Student: The target is the hydrogenase maturation nickel metallochaperone HypA from Hadesarchaea archaeon: MHEVKLVKELVEKALNIVKENQAKRVKKIFVKIGANSHLTPENFSHLFKEFSKATILEPAEIVISPAQEEGLILESLEMEI

The starting antibody Fv, numbered sequentially along each chain, is: VH: EVQLQQSGAELVRPGASVKLSCTASGFTLTDSYMHWVKQRPEQGLEWIGRIWPGSGSTRYAPKFQDKATITADTSSNTAYLQLSSLTSEDTAVYYCTRGDGVRLDYLDYWGQGTTLTVSS VL: DIQMTQTTSSLSASLGDRVTISCRASQDVIIKLNWYQQKPDGTVKLLIYYADDLQSGVPSRFSGSGSGTDYSLTISNLEQEDIATYFCQQIRSYPLTFGGGTKVEIK

Here is the predicted structure of the unmutated complex.
Amino acid sequence: MHEVKLVKELVEKALNIVKENQAKRVKKIFVKIGANSHLTPENFSHLFKEFSKATILEPAEIVISPAQEEGLILESLEMEI
Amino acid sequence: EVQLQQSGAELVRPGASVKLSCTASGFTLTDSYMHWVKQRPEQGLEWIGRIWPGSGSTRYAPKFQDKATITADTSSNTAYLQLSSLTSEDTAVYYCTRGDGVRLDYLDYWGQGTTLTVSS
Amino acid sequence: DIQMTQTTSSLSASLGDRVTISCRASQDVIIKLNWYQQKPDGTVKLLIYYADDLQSGVPSRFSGSGSGTDYSLTISNLEQEDIATYFCQQIRSYPLTFGGGTKVEIK
Repeated sequence: MHEVKLVKELVEKALNIVKENQAKRVKKIFVKIGANSHLTPENFSHLFKEFSKATILEPAEIVISPAQEEGLILESLEMEI
Repeated sequence: EVQLQQSGAELVRPGASVKLSCTASGFTLTDSYMHWVKQRPEQGLEWIGRIWPGSGSTRYAPKFQDKATITADTSSNTAYLQLSSLTSEDTAVYYCTRGDGVRLDYLDYWGQGTTLTVSS
Repeated sequence: DIQMTQTTSSLSASLGDRVTISCRASQDVIIKLNWYQQKPDGTVKLLIYYADDLQSGVPSRFSGSGSGTDYSLTISNLEQEDIATYFCQQIRSYPLTFGGGTKVEIK
């Protein structure tokens, strides 16, 4: 399923950033979803919760905003080192 | 290099308790979940539970809730599995395995296994 | 609980064969499925995670596929060192559960 792989890859990208920075905690995750995307904020949140379970991302707050581009973009992470 | 070194084989009597150990090297135990898995011949692999050594938080499969106790000693970088009221059904090989530091249910490194034999 | 089923418990194949091992989940595991190799000496290694992602250091002749409830592991060119038992495992929900295993032997 295309949406499942998209959200899984976003979570993996975030986890790699956390690992590279040796962060101890992730506070917020900022994500943009394209206006014409088949991926709704609700469906994204559901899938994100599934792929962030039992990861350092699980307790983080997810902040979703619209984008003019298509697709799913990891904008930034708010971390504690 | 990540390694998990498990304690040696155990031969115990029914009704006794046993405590198996798993010592980590190459990573700090508090950065991961430590999982335990049971394997009996012809029955495959069964997940027992896991501990987050940083908090002491545990989760168990329902089948093992009253059988197993998972603990950790962060000063020795060692996780433990205690099994109580042993019966022949507890005869198995027991593996410890770690969750990756950011992906805590990825079982990427496994110990060599400890054979437990429960015999009268 | 999510039950994992590997209906083939044992198979025999020749060196060089393409081998496919199946795994079925009792409910959707949304590609949260891993494959493990257990050698005859008891050594266990992670081969595949998230259904089709190859773990570092695993030979490229191993591949995974599937979605939903149906998954498979493929060995494209069976080698002597691939004699082992292969287990699938879902990591979607606790308790984590394994398939019953598929033992691969050489004819």

Tutor: All structures and binding changes here are computed predictions, unconfirmed by measurement.

Student: Say we change light lysine 32 to glycine. Gain, loss, or no real change in binding?

Tutor: A large predicted loss. The lysine hydrogen-bonds to the backbone of target Glu50 and rests against Phe51. Glycine has no side chain for either job, which may explain why this candidate cannot be placed reliably.

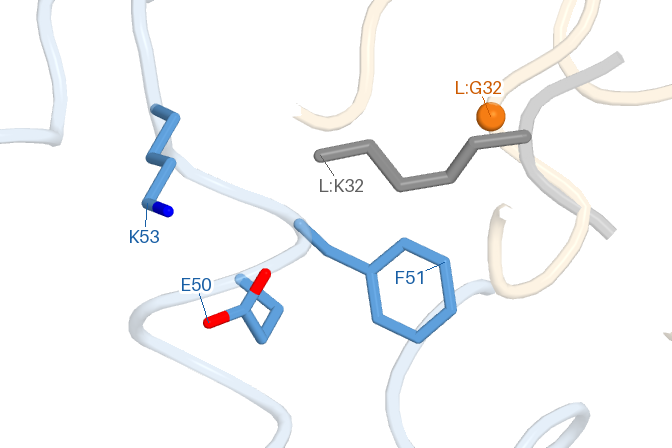
Light lysine 32 (gray) to glycine (orange), with target Glu50, Phe51 and Lys53 in blue. Dashes in these pictures mark polar contacts in a single prediction; only those that persist from model to model count as bonds in the text.

Student: Would heavy valine 102 to serine be preferred over the parent?

Tutor: No, the parent is predicted to bind far better. Valine nestles against target Leu15, Lys19 and Ile56, sharing a backbone hydrogen bond with Ile56. Serine gives no dependable binding arrangement, and is probably too small and polar for that greasy patch.

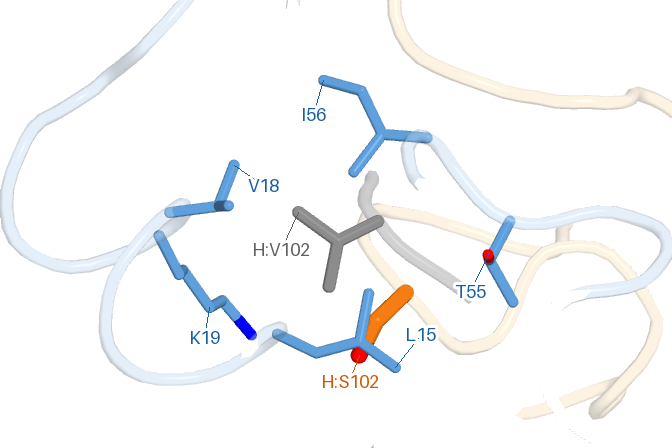
Heavy valine 102 to serine, overlaid on the parent's pose, with target Leu15, Lys19 and Ile56.

Student: Is heavy tyrosine 106 to isoleucine predicted to make the better binder?

Tutor: Yes, predicted better, so it becomes the parent. Tyrosine only grazes target Glu12, and isoleucine makes no lasting contact. Light Arg92 gains packing against target Glu50, while heavy Val102 loses its backbone bond and some packing. These contacts don't explain the gain.

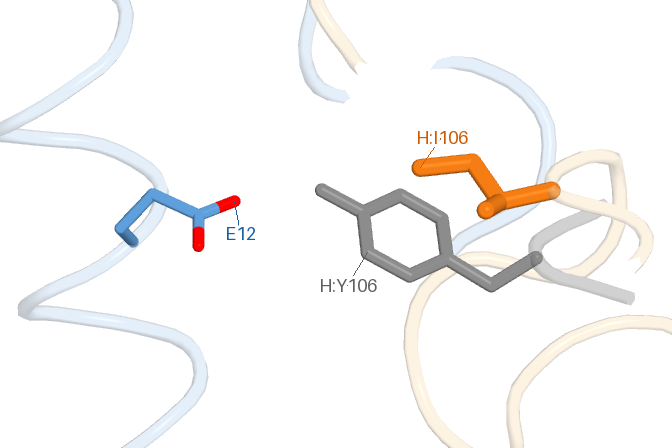
Heavy tyrosine 106 to isoleucine, with target Glu12.

Student: Does heavy aspartate 105 to phenylalanine make the association less stable?

Tutor: Yes, far less stable in the prediction. Both residues lie against target Ala54. Light Arg92 loses its new packing, though other packing appears. The cause is unclear, but the loop may suit a small, charged residue here.

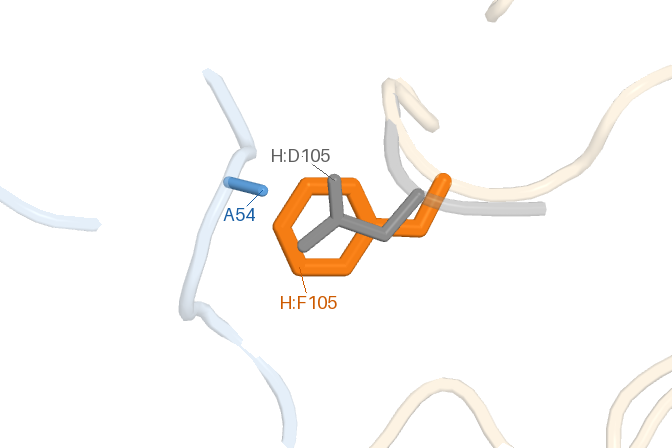
Heavy aspartate 105 to phenylalanine, with target Ala54.

Student: Suppose we change light arginine 92 to tryptophan. Gain, loss, or neither?

Tutor: A large computed loss. Arginine lies along target Glu50 and forms a salt bridge with it. The tryptophan candidate finds no convincing placement, plausibly because a bulky neutral ring cannot replace that charge pairing.

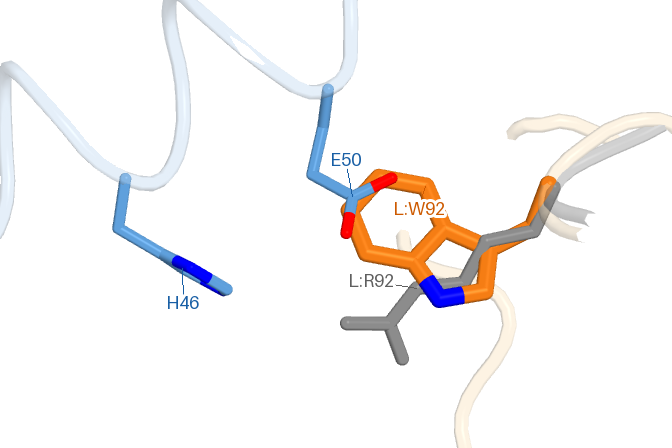
Light arginine 92 to tryptophan, overlaid on the parent's pose, with target His46 and Glu50.

Student: Would heavy isoleucine 106 to leucine be preferred?

Tutor: No, predicted binding is similar, so isoleucine stays. Neither holds onto the target. Heavy Val102 recovers its backbone bond to target Ile56, while light Lys32 loses a salt bridge to target Glu50, among other shifts that may cancel out.

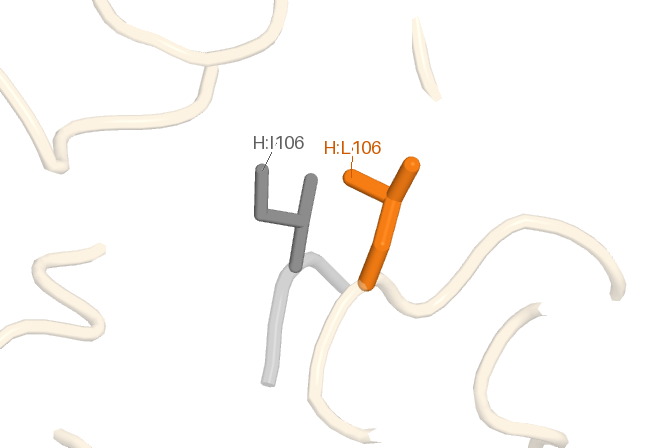
Heavy isoleucine 106 to leucine, with no target residue near enough to draw.

Student: Is a candidate combining light lysine 32 to isoleucine and light tyrosine 50 to tryptophan the better binder?

Tutor: No, predicted far worse. In the parent, the lysine bonds to target Glu50, the tyrosine leans on target Lys8, and both touch target Phe51. The candidate's placement is uncertain. Losing the lysine is a suspect, given the glycine result, but either substitution could be responsible.

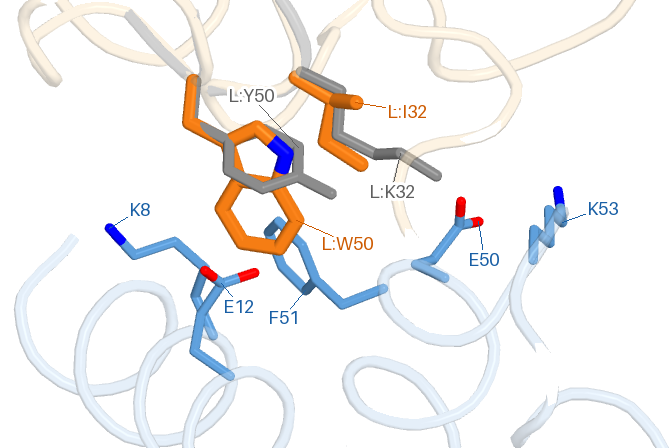
Light lysine 32 to isoleucine and tyrosine 50 to tryptophan, overlaid on the parent's pose, with target Lys8, Glu50 and Phe51.

Student: Does heavy leucine 104 to isoleucine destabilize the association?

Tutor: Yes, the modelled association is much less stable. Both residues touch target Ala54 and share a backbone hydrogen bond with it, so direct contacts offer little explanation. Isoleucine branches closer to the backbone, which might strain the loop.

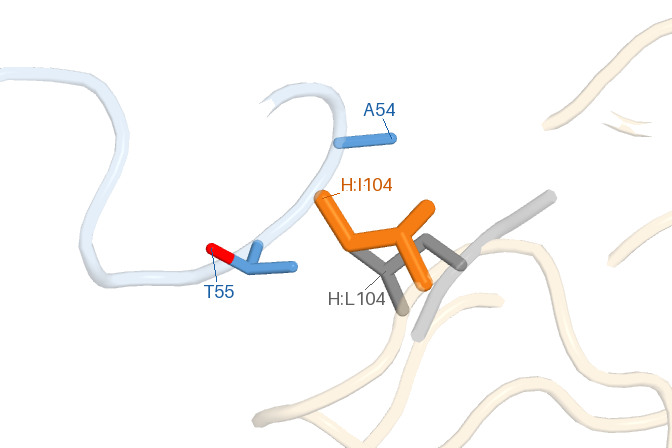
Heavy leucine 104 to isoleucine, with target Ala54 and Thr55.

Student: Say we engineer in heavy leucine 104 to tyrosine. Gain, loss, or no real change?

Tutor: A large predicted gain, making this the parent. Tyrosine keeps the contacts with target Ala54 and extends across Thr55 and Ile56. Heavy Asp100 also gains a salt bridge to target Lys19, and heavy Val102 regains packing with target Leu15 and Lys19. The broad ring seems to seat the loop better.

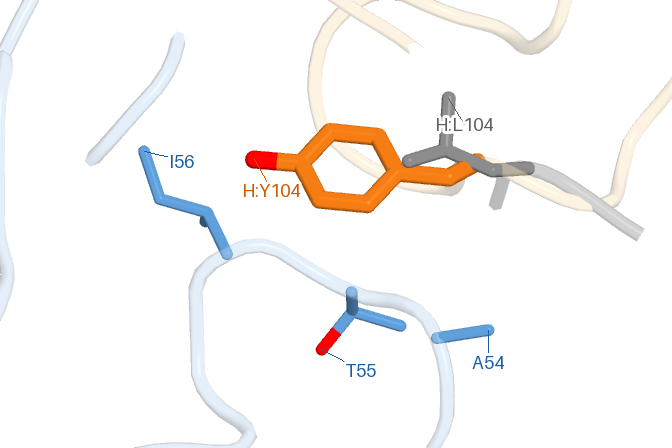
Heavy leucine 104 to tyrosine, with target Ala54, Thr55 and Ile56.

Student: Would light aspartate 53 to alanine be preferred over this parent?

Tutor: No, the parent is expected to bind better. Alanine gives up a salt bridge to target Lys8, and neighboring light Asp52 loses its bridge to target Lys5. Those attractions apparently outweigh any repulsion between light Asp53 and nearby target Glu12.

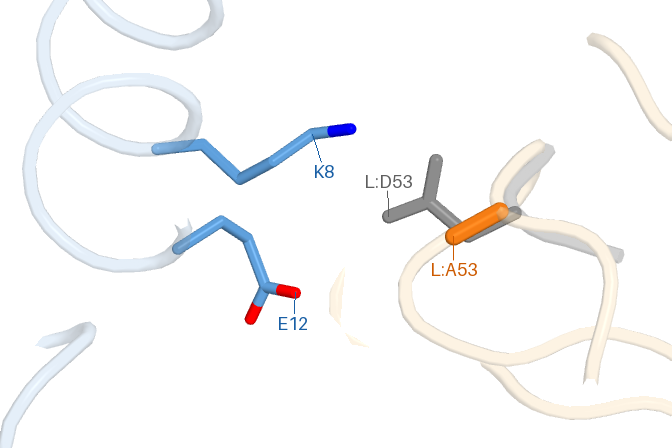
Light aspartate 53 to alanine, with target Lys8 and Glu12.

Student: Do heavy tryptophan 52 to tyrosine and heavy aspartate 105 to threonine together make a better binder?

Tutor: No, predicted worse. Neither residue at heavy 52 consistently reaches the target, and threonine only brushes target Ala54, where aspartate sits snugly. That loosening could matter, but the substitutions' effects can't be separated.

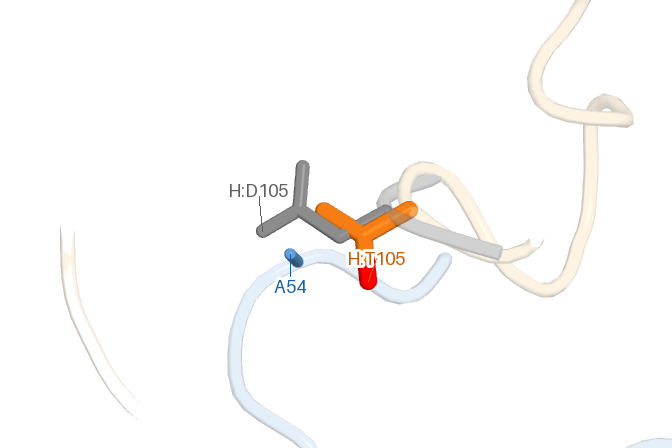
Heavy aspartate 105 to threonine, with target Ala54.

Student: Does light aspartate 53 to asparagine make the complex less stable?

Tutor: Yes, predicted stability falls. The salt bridge to target Lys8 becomes a hydrogen bond, and a new bond from light Tyr49 to target Glu12 doesn't appear to compensate. Asparagine has nearly aspartate's shape, so this and the alanine result suggest the charge matters.

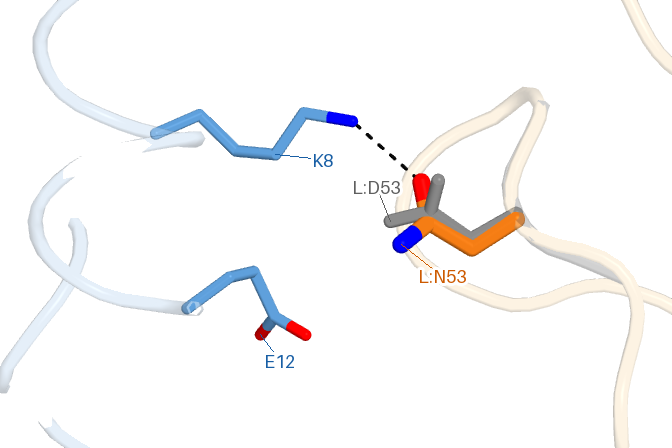
Light aspartate 53 to asparagine, with target Lys8 and Glu12.

Student: Say we pair heavy tryptophan 52 to tyrosine with light isoleucine 31 to leucine. Gain, loss, or neither?

Tutor: No real change is predicted, so the parent stays. Leucine keeps isoleucine's contacts with target Val4, Lys8 and Phe51 and adds Lys5, while heavy 52 remains unengaged. New hydrogen bonds appear elsewhere, perhaps offset by lost packing at heavy Val102 and Asp105.

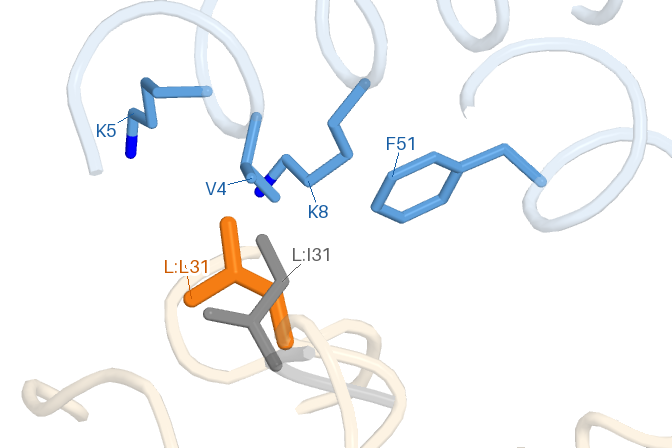
Light isoleucine 31 to leucine, with target Val4, Lys5, Lys8 and Phe51.

Student: Would heavy arginine 103 to tyrosine be preferred for engaging the target?

Tutor: No, the parent's computed binding is better. Tyrosine still meets target Leu15 but forfeits arginine's salt bridge to Glu12 and hydrogen bond to Asn16. Those bonds seem worth having a positive charge near target Lys19.

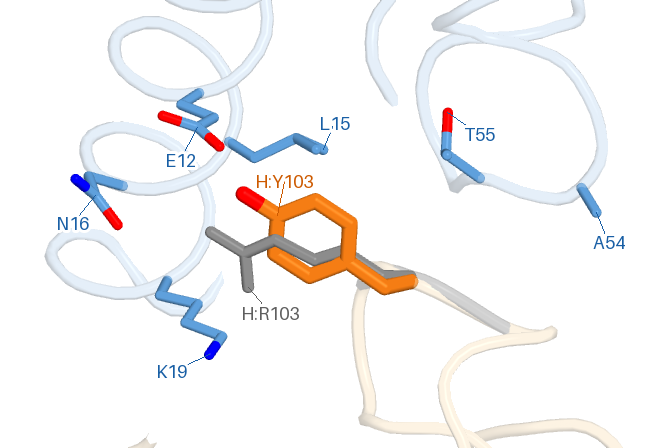
Heavy arginine 103 to tyrosine, with target Glu12, Leu15, Asn16 and Lys19.

Student: Is heavy serine 57 to aspartate with light isoleucine 31 to leucine predicted to bind better?

Tutor: Yes, predicted better, and both carry forward. Leucine trades target Phe51 for Lys5, and light Tyr50 gains a backbone hydrogen bond with target Lys8. Neither serine nor aspartate makes a persistent target contact. Since leucine's earlier pairing brings no gain, neither substitution earns the credit alone.

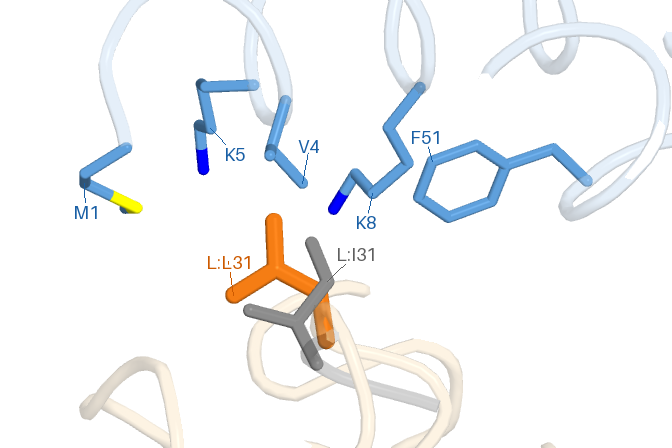
Light isoleucine 31 to leucine, with target Met1, Val4, Lys5, Lys8 and Phe51.

Student: Does heavy tyrosine 104 to phenylalanine make the association less stable?

Tutor: No, modelled stability is about the same, and tyrosine stays. Phenylalanine preserves the backbone bond and covers target Ala54, Thr55 and Ile56 too, suggesting that the ring matters more than the hydroxyl.

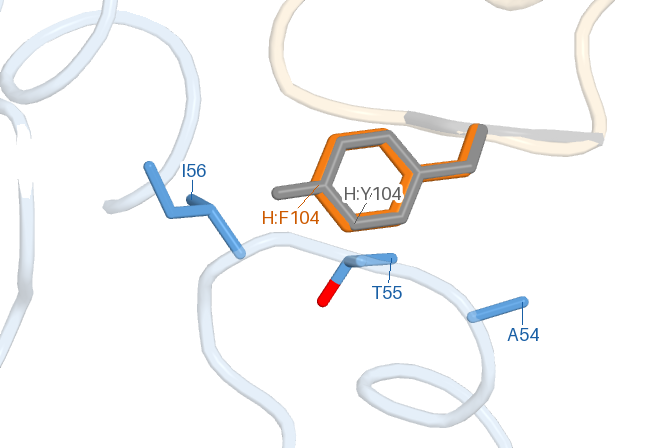
Heavy tyrosine 104 to phenylalanine, with target Ala54, Thr55 and Ile56.

Student: Suppose we change light tyrosine 50 to arginine. Gain, loss, or no real change?

Tutor: No real change in predicted binding, so the parent stands. Packing against target Lys8 and Glu12 gives way to a salt bridge with Glu12 and a hydrogen bond to Phe51's backbone, apparently an even trade.

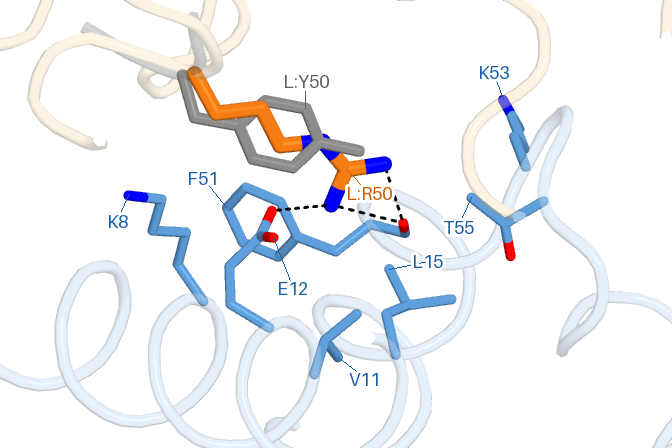
Light tyrosine 50 to arginine, with target Lys8, Glu12 and Phe51.

Student: Which design is best overall?

Tutor: The one with heavy Asp57, Tyr104 and Ile106 and light Leu31, predicted to bind far better than the start: VH: EVQLQQSGAELVRPGASVKLSCTASGFTLTDSYMHWVKQRPEQGLEWIGRIWPGSGDTRYAPKFQDKATITADTSSNTAYLQLSSLTSEDTAVYYCTRGDGVRYDILDYWGQGTTLTVSS VL: DIQMTQTTSSLSASLGDRVTISCRASQDVILKLNWYQQKPDGTVKLLIYYADDLQSGVPSRFSGSGSGTDYSLTISNLEQEDIATYFCQQIRSYPLTFGGGTKVEIK

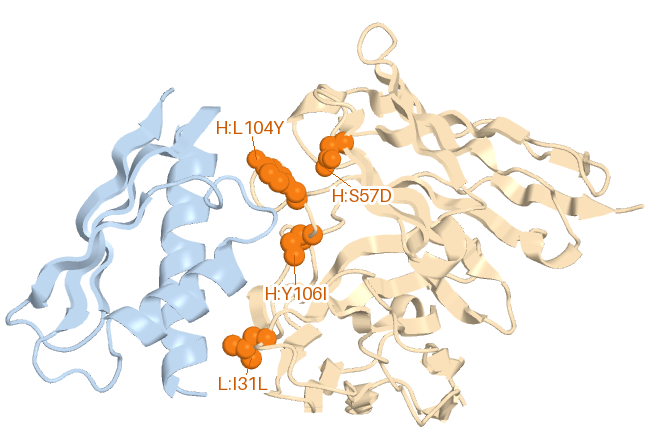
The final complex, with the target pale blue, the binder pale orange and substituted side chains as orange spheres.

Student: What does this target want from a binder?

Tutor: The predictions favor a nonpolar valine at heavy 102 against target Leu15 and Ile56, and an aromatic ring at heavy 104 across target Ala54 to Ile56. Around these, they favor complementary charges: heavy Arg103 for target Glu12, light Asp53 for target Lys8, and light Lys32 and Arg92 for target Glu50. Heavy 106 accepts isoleucine or leucine, and light 50 tyrosine or arginine. They argue against neutralizing those charges, replacing heavy Asp105 with a bulky ring, or putting serine at heavy 102 or isoleucine at heavy 104.